# Nanobody design against a MoaD/ThiS family protein

This site on a MoaD/ThiS family protein posed a problem of mixed chemistry. Its strands presented nonpolar side chains among charged ones, while its glycine-rich tail offered mostly backbone. A binder had to cover the nonpolar surface and still satisfy the polar groups around it.

Target sequence: MATQIVMDHSGDMRHHFDPTDAHASAEARRRFETLIAAGFTAAVRMRPGDVRRLTAFDPHADETVFFPRLVGG

Starting nanobody: QVQLVESGGGLVQAGGSLRLSCAASGSVSSILIVGWYRQAPGKERELVAAIDFVFGSIYYADSVKGRFTISRDNAKNTVYLQMNSLKPEDTAVYYCAAMTTTTFRLYWGQGTQVTVSS

All structures and binding effects here were computed rather than measured, and may be mistaken. Residues are numbered sequentially along each chain, not by an antibody scheme.

In the starting model, the nanobody's CDR1 lay against target M7 and F67, and CDR2 reached from target V51 to the tail. CDR3 met the strands around target V65, while framework residues covered the loop from target D8 to G11. Each variant was built on and compared with the reference, meaning the best design up to that point. All mutations were in the binder.

## 1. A50W

The A50W variant's predicted affinity for the target decreased. In CDR2, A50 had made no steady contact, whereas tryptophan reached target M7 and P68. Binder I33, Y37 and L47 all lost M7, although M99 and L106 picked it up. The large ring seemed to displace existing packing rather than fill empty space.

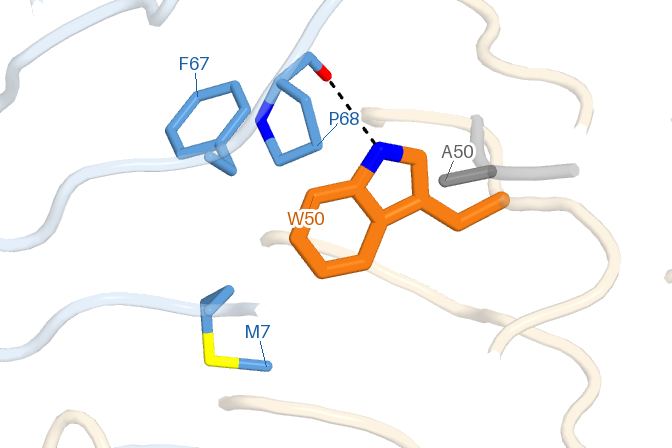
A50W near target M7, F67 and P68, with the old side chain gray, the new one orange and target residues blue. Here and below, any dashes link polar atoms that lie close in one sampled model; some don't hold up in repeat predictions, and the text doesn't count them.

## 2. F55Q and M99W

Our calculations indicated that F55Q with M99W strongly disfavored complex formation. F55 in CDR2 had covered target A43, V51, R53 and F67, and M99 in CDR3 had rested on target V65. The variant could not be placed reliably on the target, so its contacts were unreadable. Losing an aromatic face or adding bulk could each have been responsible.

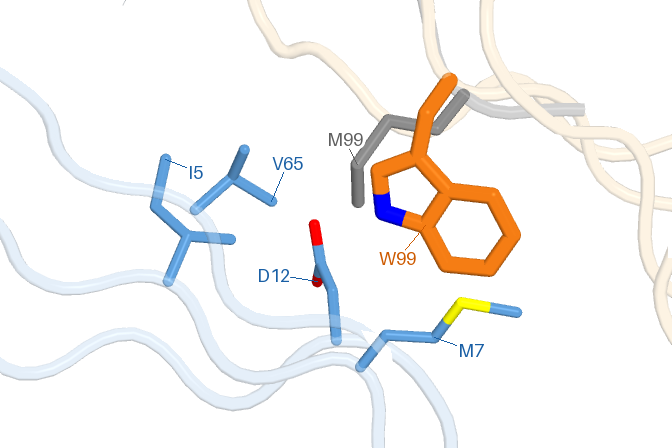
M99W with target I5, M7, D12 and V65.

## 3. Y59V

With Y59V introduced, the predicted affinity held steady. The CDR2 tyrosine had lain along target P68, R69 and L70, and valine retained the latter two. Binder S57 also lost its hydrogen bond to the target G72 backbone. Neither that bond nor the ring appeared essential, and the starting design remained the reference.

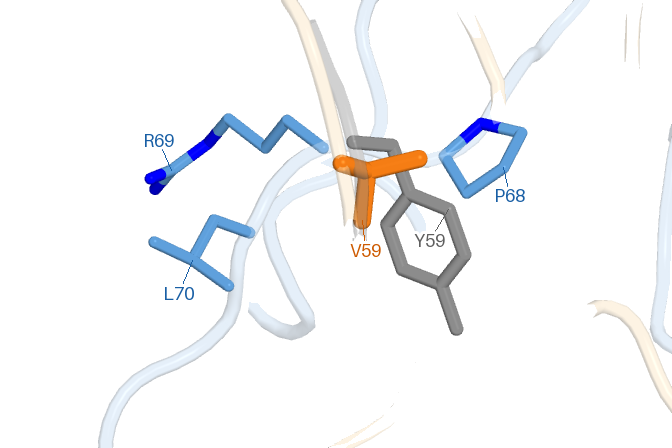
Y59V beside target P68, R69 and L70.

## 4. Y59E

The Y59E variant was expected to bind on par with the reference. Glutamate touched only target L70 and formed no salt bridge with nearby R69. The hydrogen bonds from binder S57 and I58 to the tail also disappeared. The contacts did not explain why these losses cost so little.

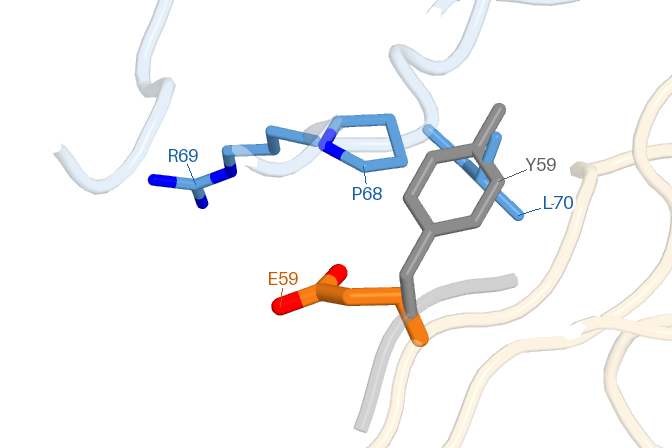
Y59E alongside target P68, R69 and L70.

## 5. S57T

The S57T variant's computed affinity was maintained. In CDR2, serine had contacted target L70 and hydrogen-bonded to the G72 backbone. Threonine gave up both and only grazed target R53 and F67, again suggesting that the bond to G72 was dispensable.

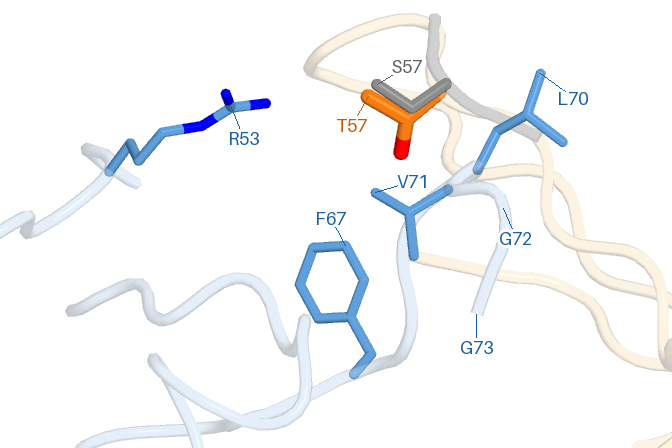
S57T among target R53, F67 and L70 to G73.

## 6. S57Y

Our calculations indicated that S57Y was neutral toward complex formation. Tyrosine exchanged serine's L70 contact and hydrogen bond for packing against target T41, R69 and G72, while binder Y59 lost R69. There was apparently room for a ring at this edge, but no net reward.

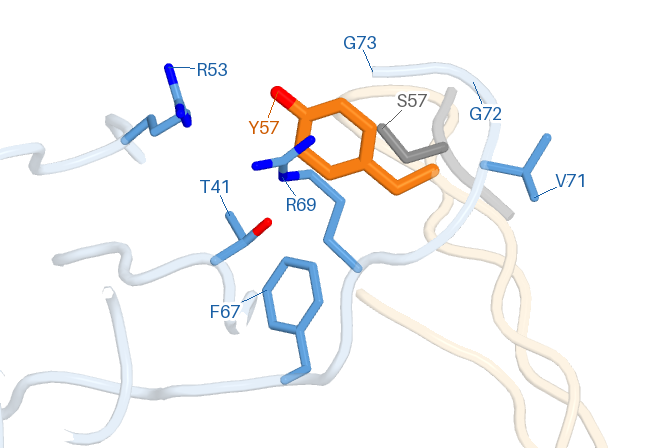
S57Y with target T41, R69, G72 and their neighbors.

## 7. Y59F

With Y59F introduced, the modelled affinity stayed level. Removing the hydroxyl left a ring that touched target P68 but no longer R69 or L70. Since valine, glutamate and phenylalanine all served about as well as tyrosine, position 59 seemed to contribute little through any particular side chain.

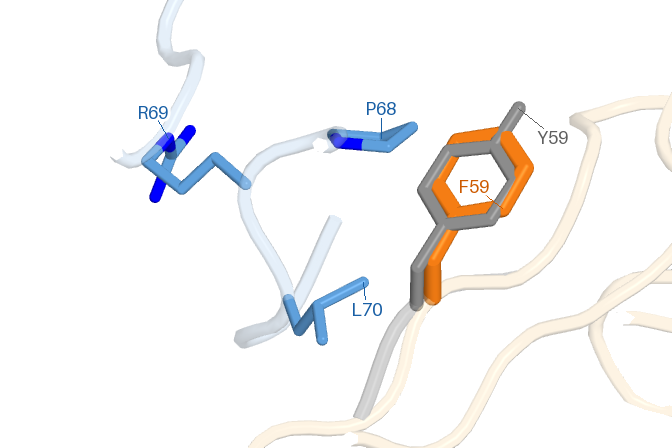
Y59F next to target P68, R69 and L70.

## 8. I58T and T102D

The variant carrying I58T and T102D was predicted to bind about as well as the reference. Position 58 in CDR2 kept its backbone-to-backbone hydrogen bond with target V71, and position 102 in CDR3 kept its backbone bond to target R45. Such bonds can survive a change of side chain. The aspartate gained no salt bridge, and neither mutation was retained here.

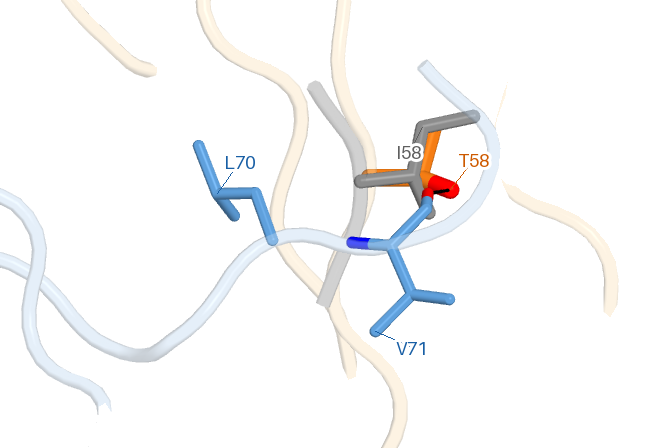
I58T beside target L70 and V71.

## 9. I58T and L106M

The predicted affinity of the variant with I58T and L106M increased. T58 preserved the backbone bond to target V71. In CDR3, L106 had touched target G11 and D12, and the longer, more flexible methionine also reached M7. Elsewhere, binder L32 moved from target F67 to V51, and I33 gained target L70.

Better coverage of M7 was a plausible cause, particularly as I58T had been in a neutral pair before, but neither mutation was tested alone. Both were carried into the new reference.

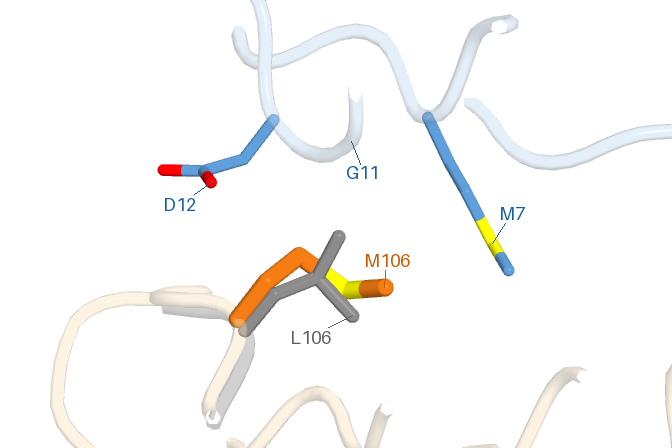
L106M with target M7, G11 and D12.

## 10. L32I

Our calculations indicated that L32I favored complex formation. In the reference, this CDR1 leucine had contacted only target V51, whereas isoleucine spanned G49, V51 and F67. Binder T101 gained target P48, though a few contacts were lost, including the T102 backbone bond to target R45. As the two side chains are isomers, the gain probably came from shape, with branching nearer the backbone suiting this nonpolar patch. The variant became the reference.

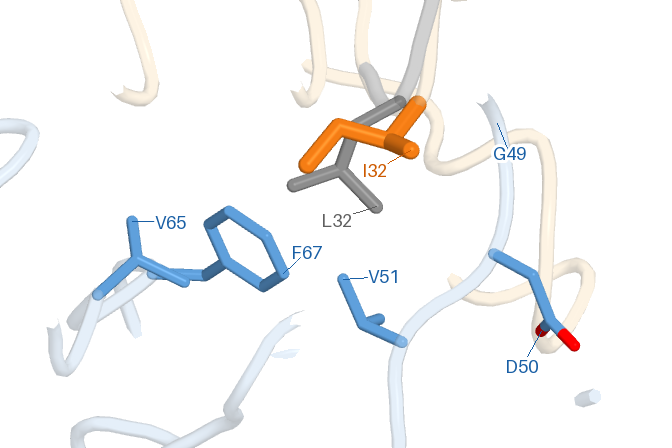
L32I among target G49, D50, V51, V65 and F67.

## 11. I32F and T58I

With I32F and T58I introduced, the predicted affinity fell sharply. Phenylalanine kept target V51 and F67 but lost G49, and binder T101 stopped packing against target R45. Isoleucine at 58 kept the backbone pairing with target V71 but lacked the additional bond that threonine had made to that backbone. This comparison alone could not separate the two effects.

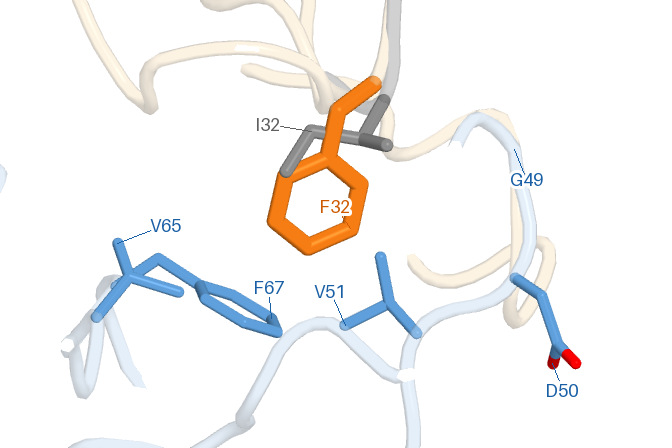
I32F with target G49, D50, V51, V65 and F67.

## 12. M99W

The M99W variant was expected to bind far more weakly than the reference. Methionine had lain against target V65, and with tryptophan the model again found no trustworthy binding arrangement. A rigid double ring was probably too large for this central position. M99W could therefore have accounted for the result of variant 2, leaving the effect of F55Q unknown.

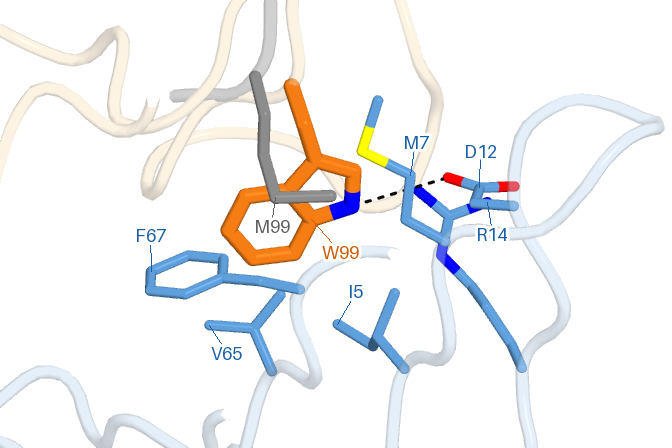
M99W amid target I5, M7, D12, R14, V65 and F67.

## 13. F104M

The F104M variant's computed affinity dropped steeply. The CDR3 phenylalanine had sat among target I5, R45, V51, E63 and V65. Methionine kept the backbone bond to target R14 but no longer touched I5 or V51, and neighboring binder T103 lost its own bond to R14. The pocket seemed to need the breadth of a ring, which a slender chain could not supply despite being nonpolar.

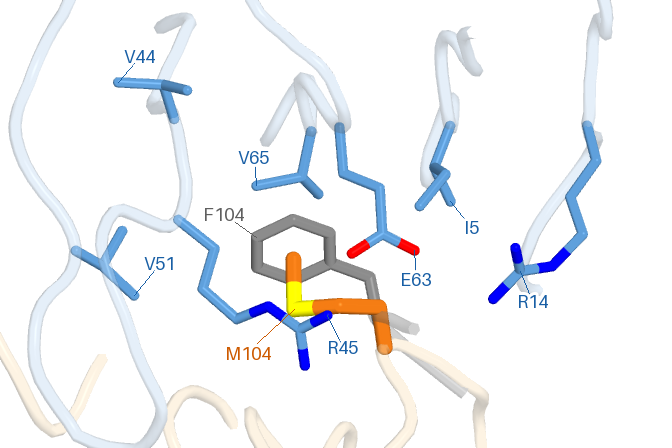
F104M surrounded by target I5, R14, R45, V51, E63 and V65.

## 14. I32F

Our calculations indicated that I32F alone strongly disfavored complex formation. The ring touched target V51, V65 and F67 but gave up G49, while binder T101 lost its packing against target R45 and P48 and met V51 instead. The extra bulk may have disturbed the seating of CDR3 next door. This mutation was sufficient to explain variant 11 without any penalty from T58I.

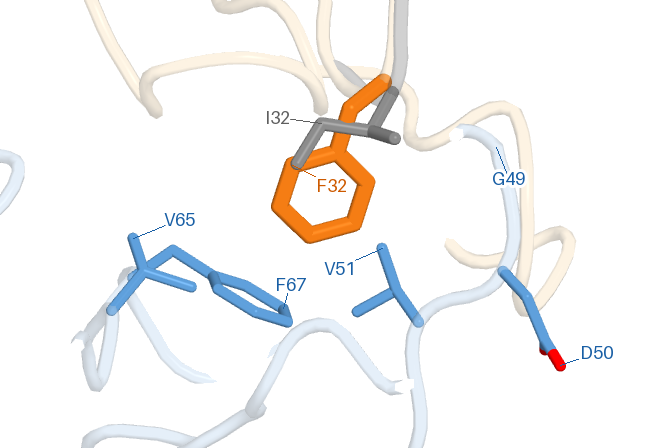
I32F near target G49, D50, V51, V65 and F67.

## 15. S29G

With S29G introduced, the predicted affinity was essentially unchanged. Serine and glycine at this CDR1 position both merely skirted target P48 and G49, so there was little interaction to lose. The reference kept its serine.

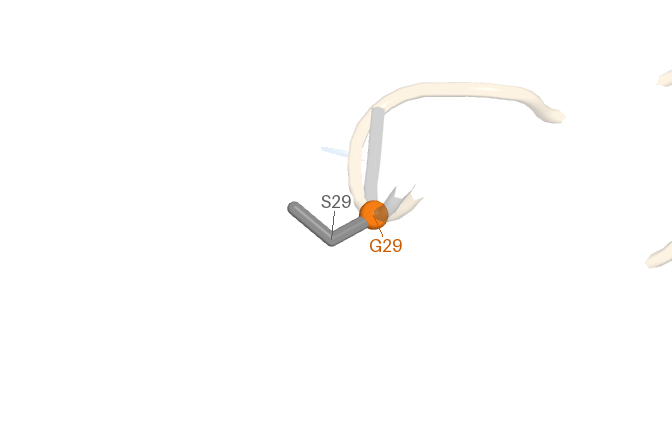
S29G, with no target residue close enough to be drawn.

## 16. D52L

The D52L variant was expected to bind more strongly than the reference. The CDR2 aspartate had rested against target L70, and leucine contacted both L70 and F67. Burying a carboxylate against hydrocarbon costs it hydration, so a nonpolar residue of similar size probably suited the spot better. Binder G56 also gained a backbone-to-backbone hydrogen bond with target G73, while I32 shifted from target G49 to D50 and V54 lost target V51. D52L joined the reference.

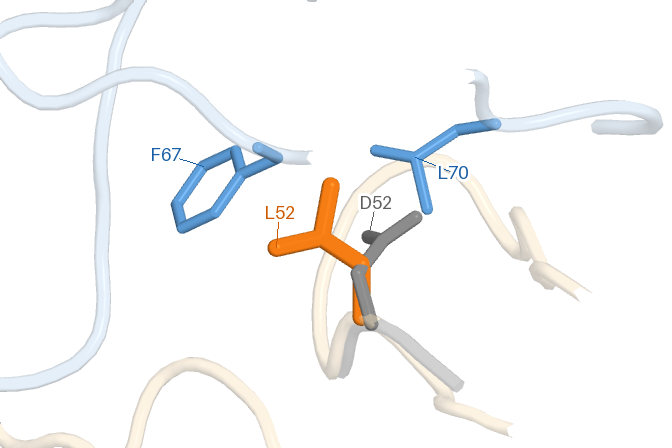
D52L against target F67 and L70.

## 17. L52D and T102D

The predicted affinity of the variant with L52D and T102D decreased. Restoring aspartate at 52 removed its contact with target F67, and the bond between binder G56 and target G73 went too. D102, like threonine, bonded to target R45 through its backbone. The reversal was the likelier cause, since it undid the preceding gain, but a contribution from T102D could not be excluded.

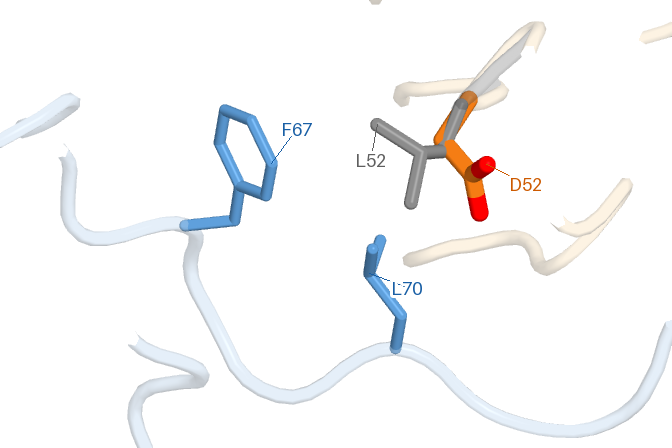
L52D beside target F67 and L70.

## 18. S57N

Our calculations indicated that S57N made little difference to complex formation. Asparagine kept serine's contact with target L70 and its bond to the G72 backbone, and added a hydrogen bond to target R53. Meanwhile, binder F55 lost target V51 and G56 lost its bond to G73. These changes may have cancelled, and exposed hydrogen bonds often gain little over those made with water. The mutation was not kept.

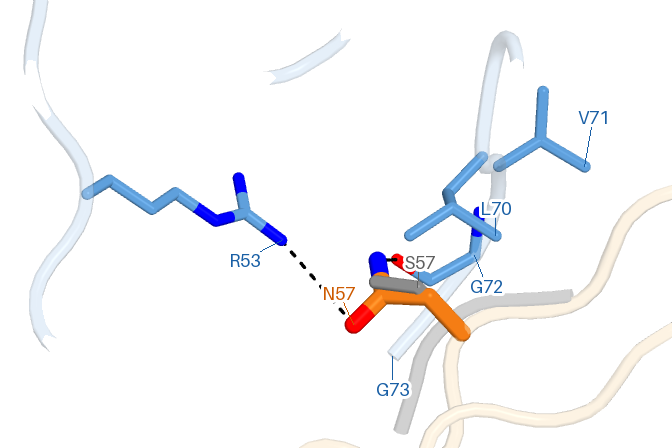
S57N with target R53 and L70 to G73.

## The resulting design

The best design overall was variant 16, carrying L32I, D52L, I58T and L106M. It was predicted to bind far better than the starting nanobody, and its interface was modelled with confidence.

Final nanobody: QVQLVESGGGLVQAGGSLRLSCAASGSVSSIIIVGWYRQAPGKERELVAAILFVFGSTYYADSVKGRFTISRDNAKNTVYLQMNSLKPEDTAVYYCAAMTTTTFRMYWGQGTQVTVSS

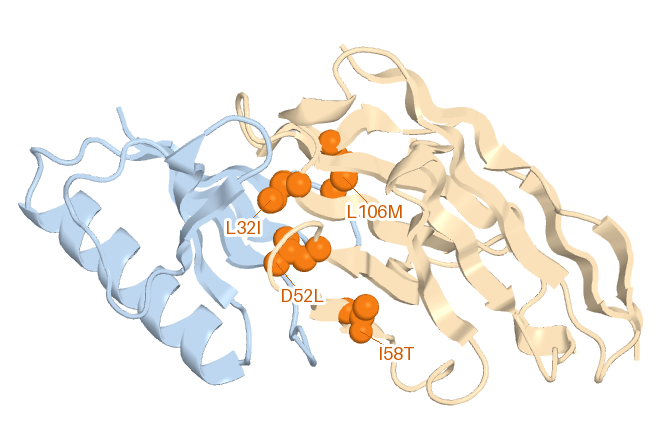
The whole final complex, with the target pale blue, the binder pale orange and side chains that differ from the start as orange spheres.

## What this target wants from a binder

The predictions favored closely fitted nonpolar side chains over target I5, M7, V51, V65, F67 and L70. On the binder, that meant isoleucine at 32 against V51 and F67, leucine rather than aspartate at 52 against F67 and L70, methionine at 99 on V65, and phenylalanine at 104 reaching I5 and V51. Methionine at 106, extending to M7, and threonine at 58 were favored as a pair. Binder I33, Y37, L47 and F55 also contributed contacts, but their individual importance was not established.

Around this core, the modelled hydrogen bonds mostly involved backbone, linking CDR3 to target R14, R45 and G49, and CDR2 to the tail from V71 to G73. Binder positions 29, 57 and 59 tolerated every substitution tried without a predicted gain, and added acidic residues found no salt bridges.

The predictions argued against large aromatic rings at binder positions 32, 50 and 99, against replacing the ring at 104 with a slimmer chain, and against a carboxylate at 52. Nonpolar character was favored where the size and shape of the side chain also matched the space available.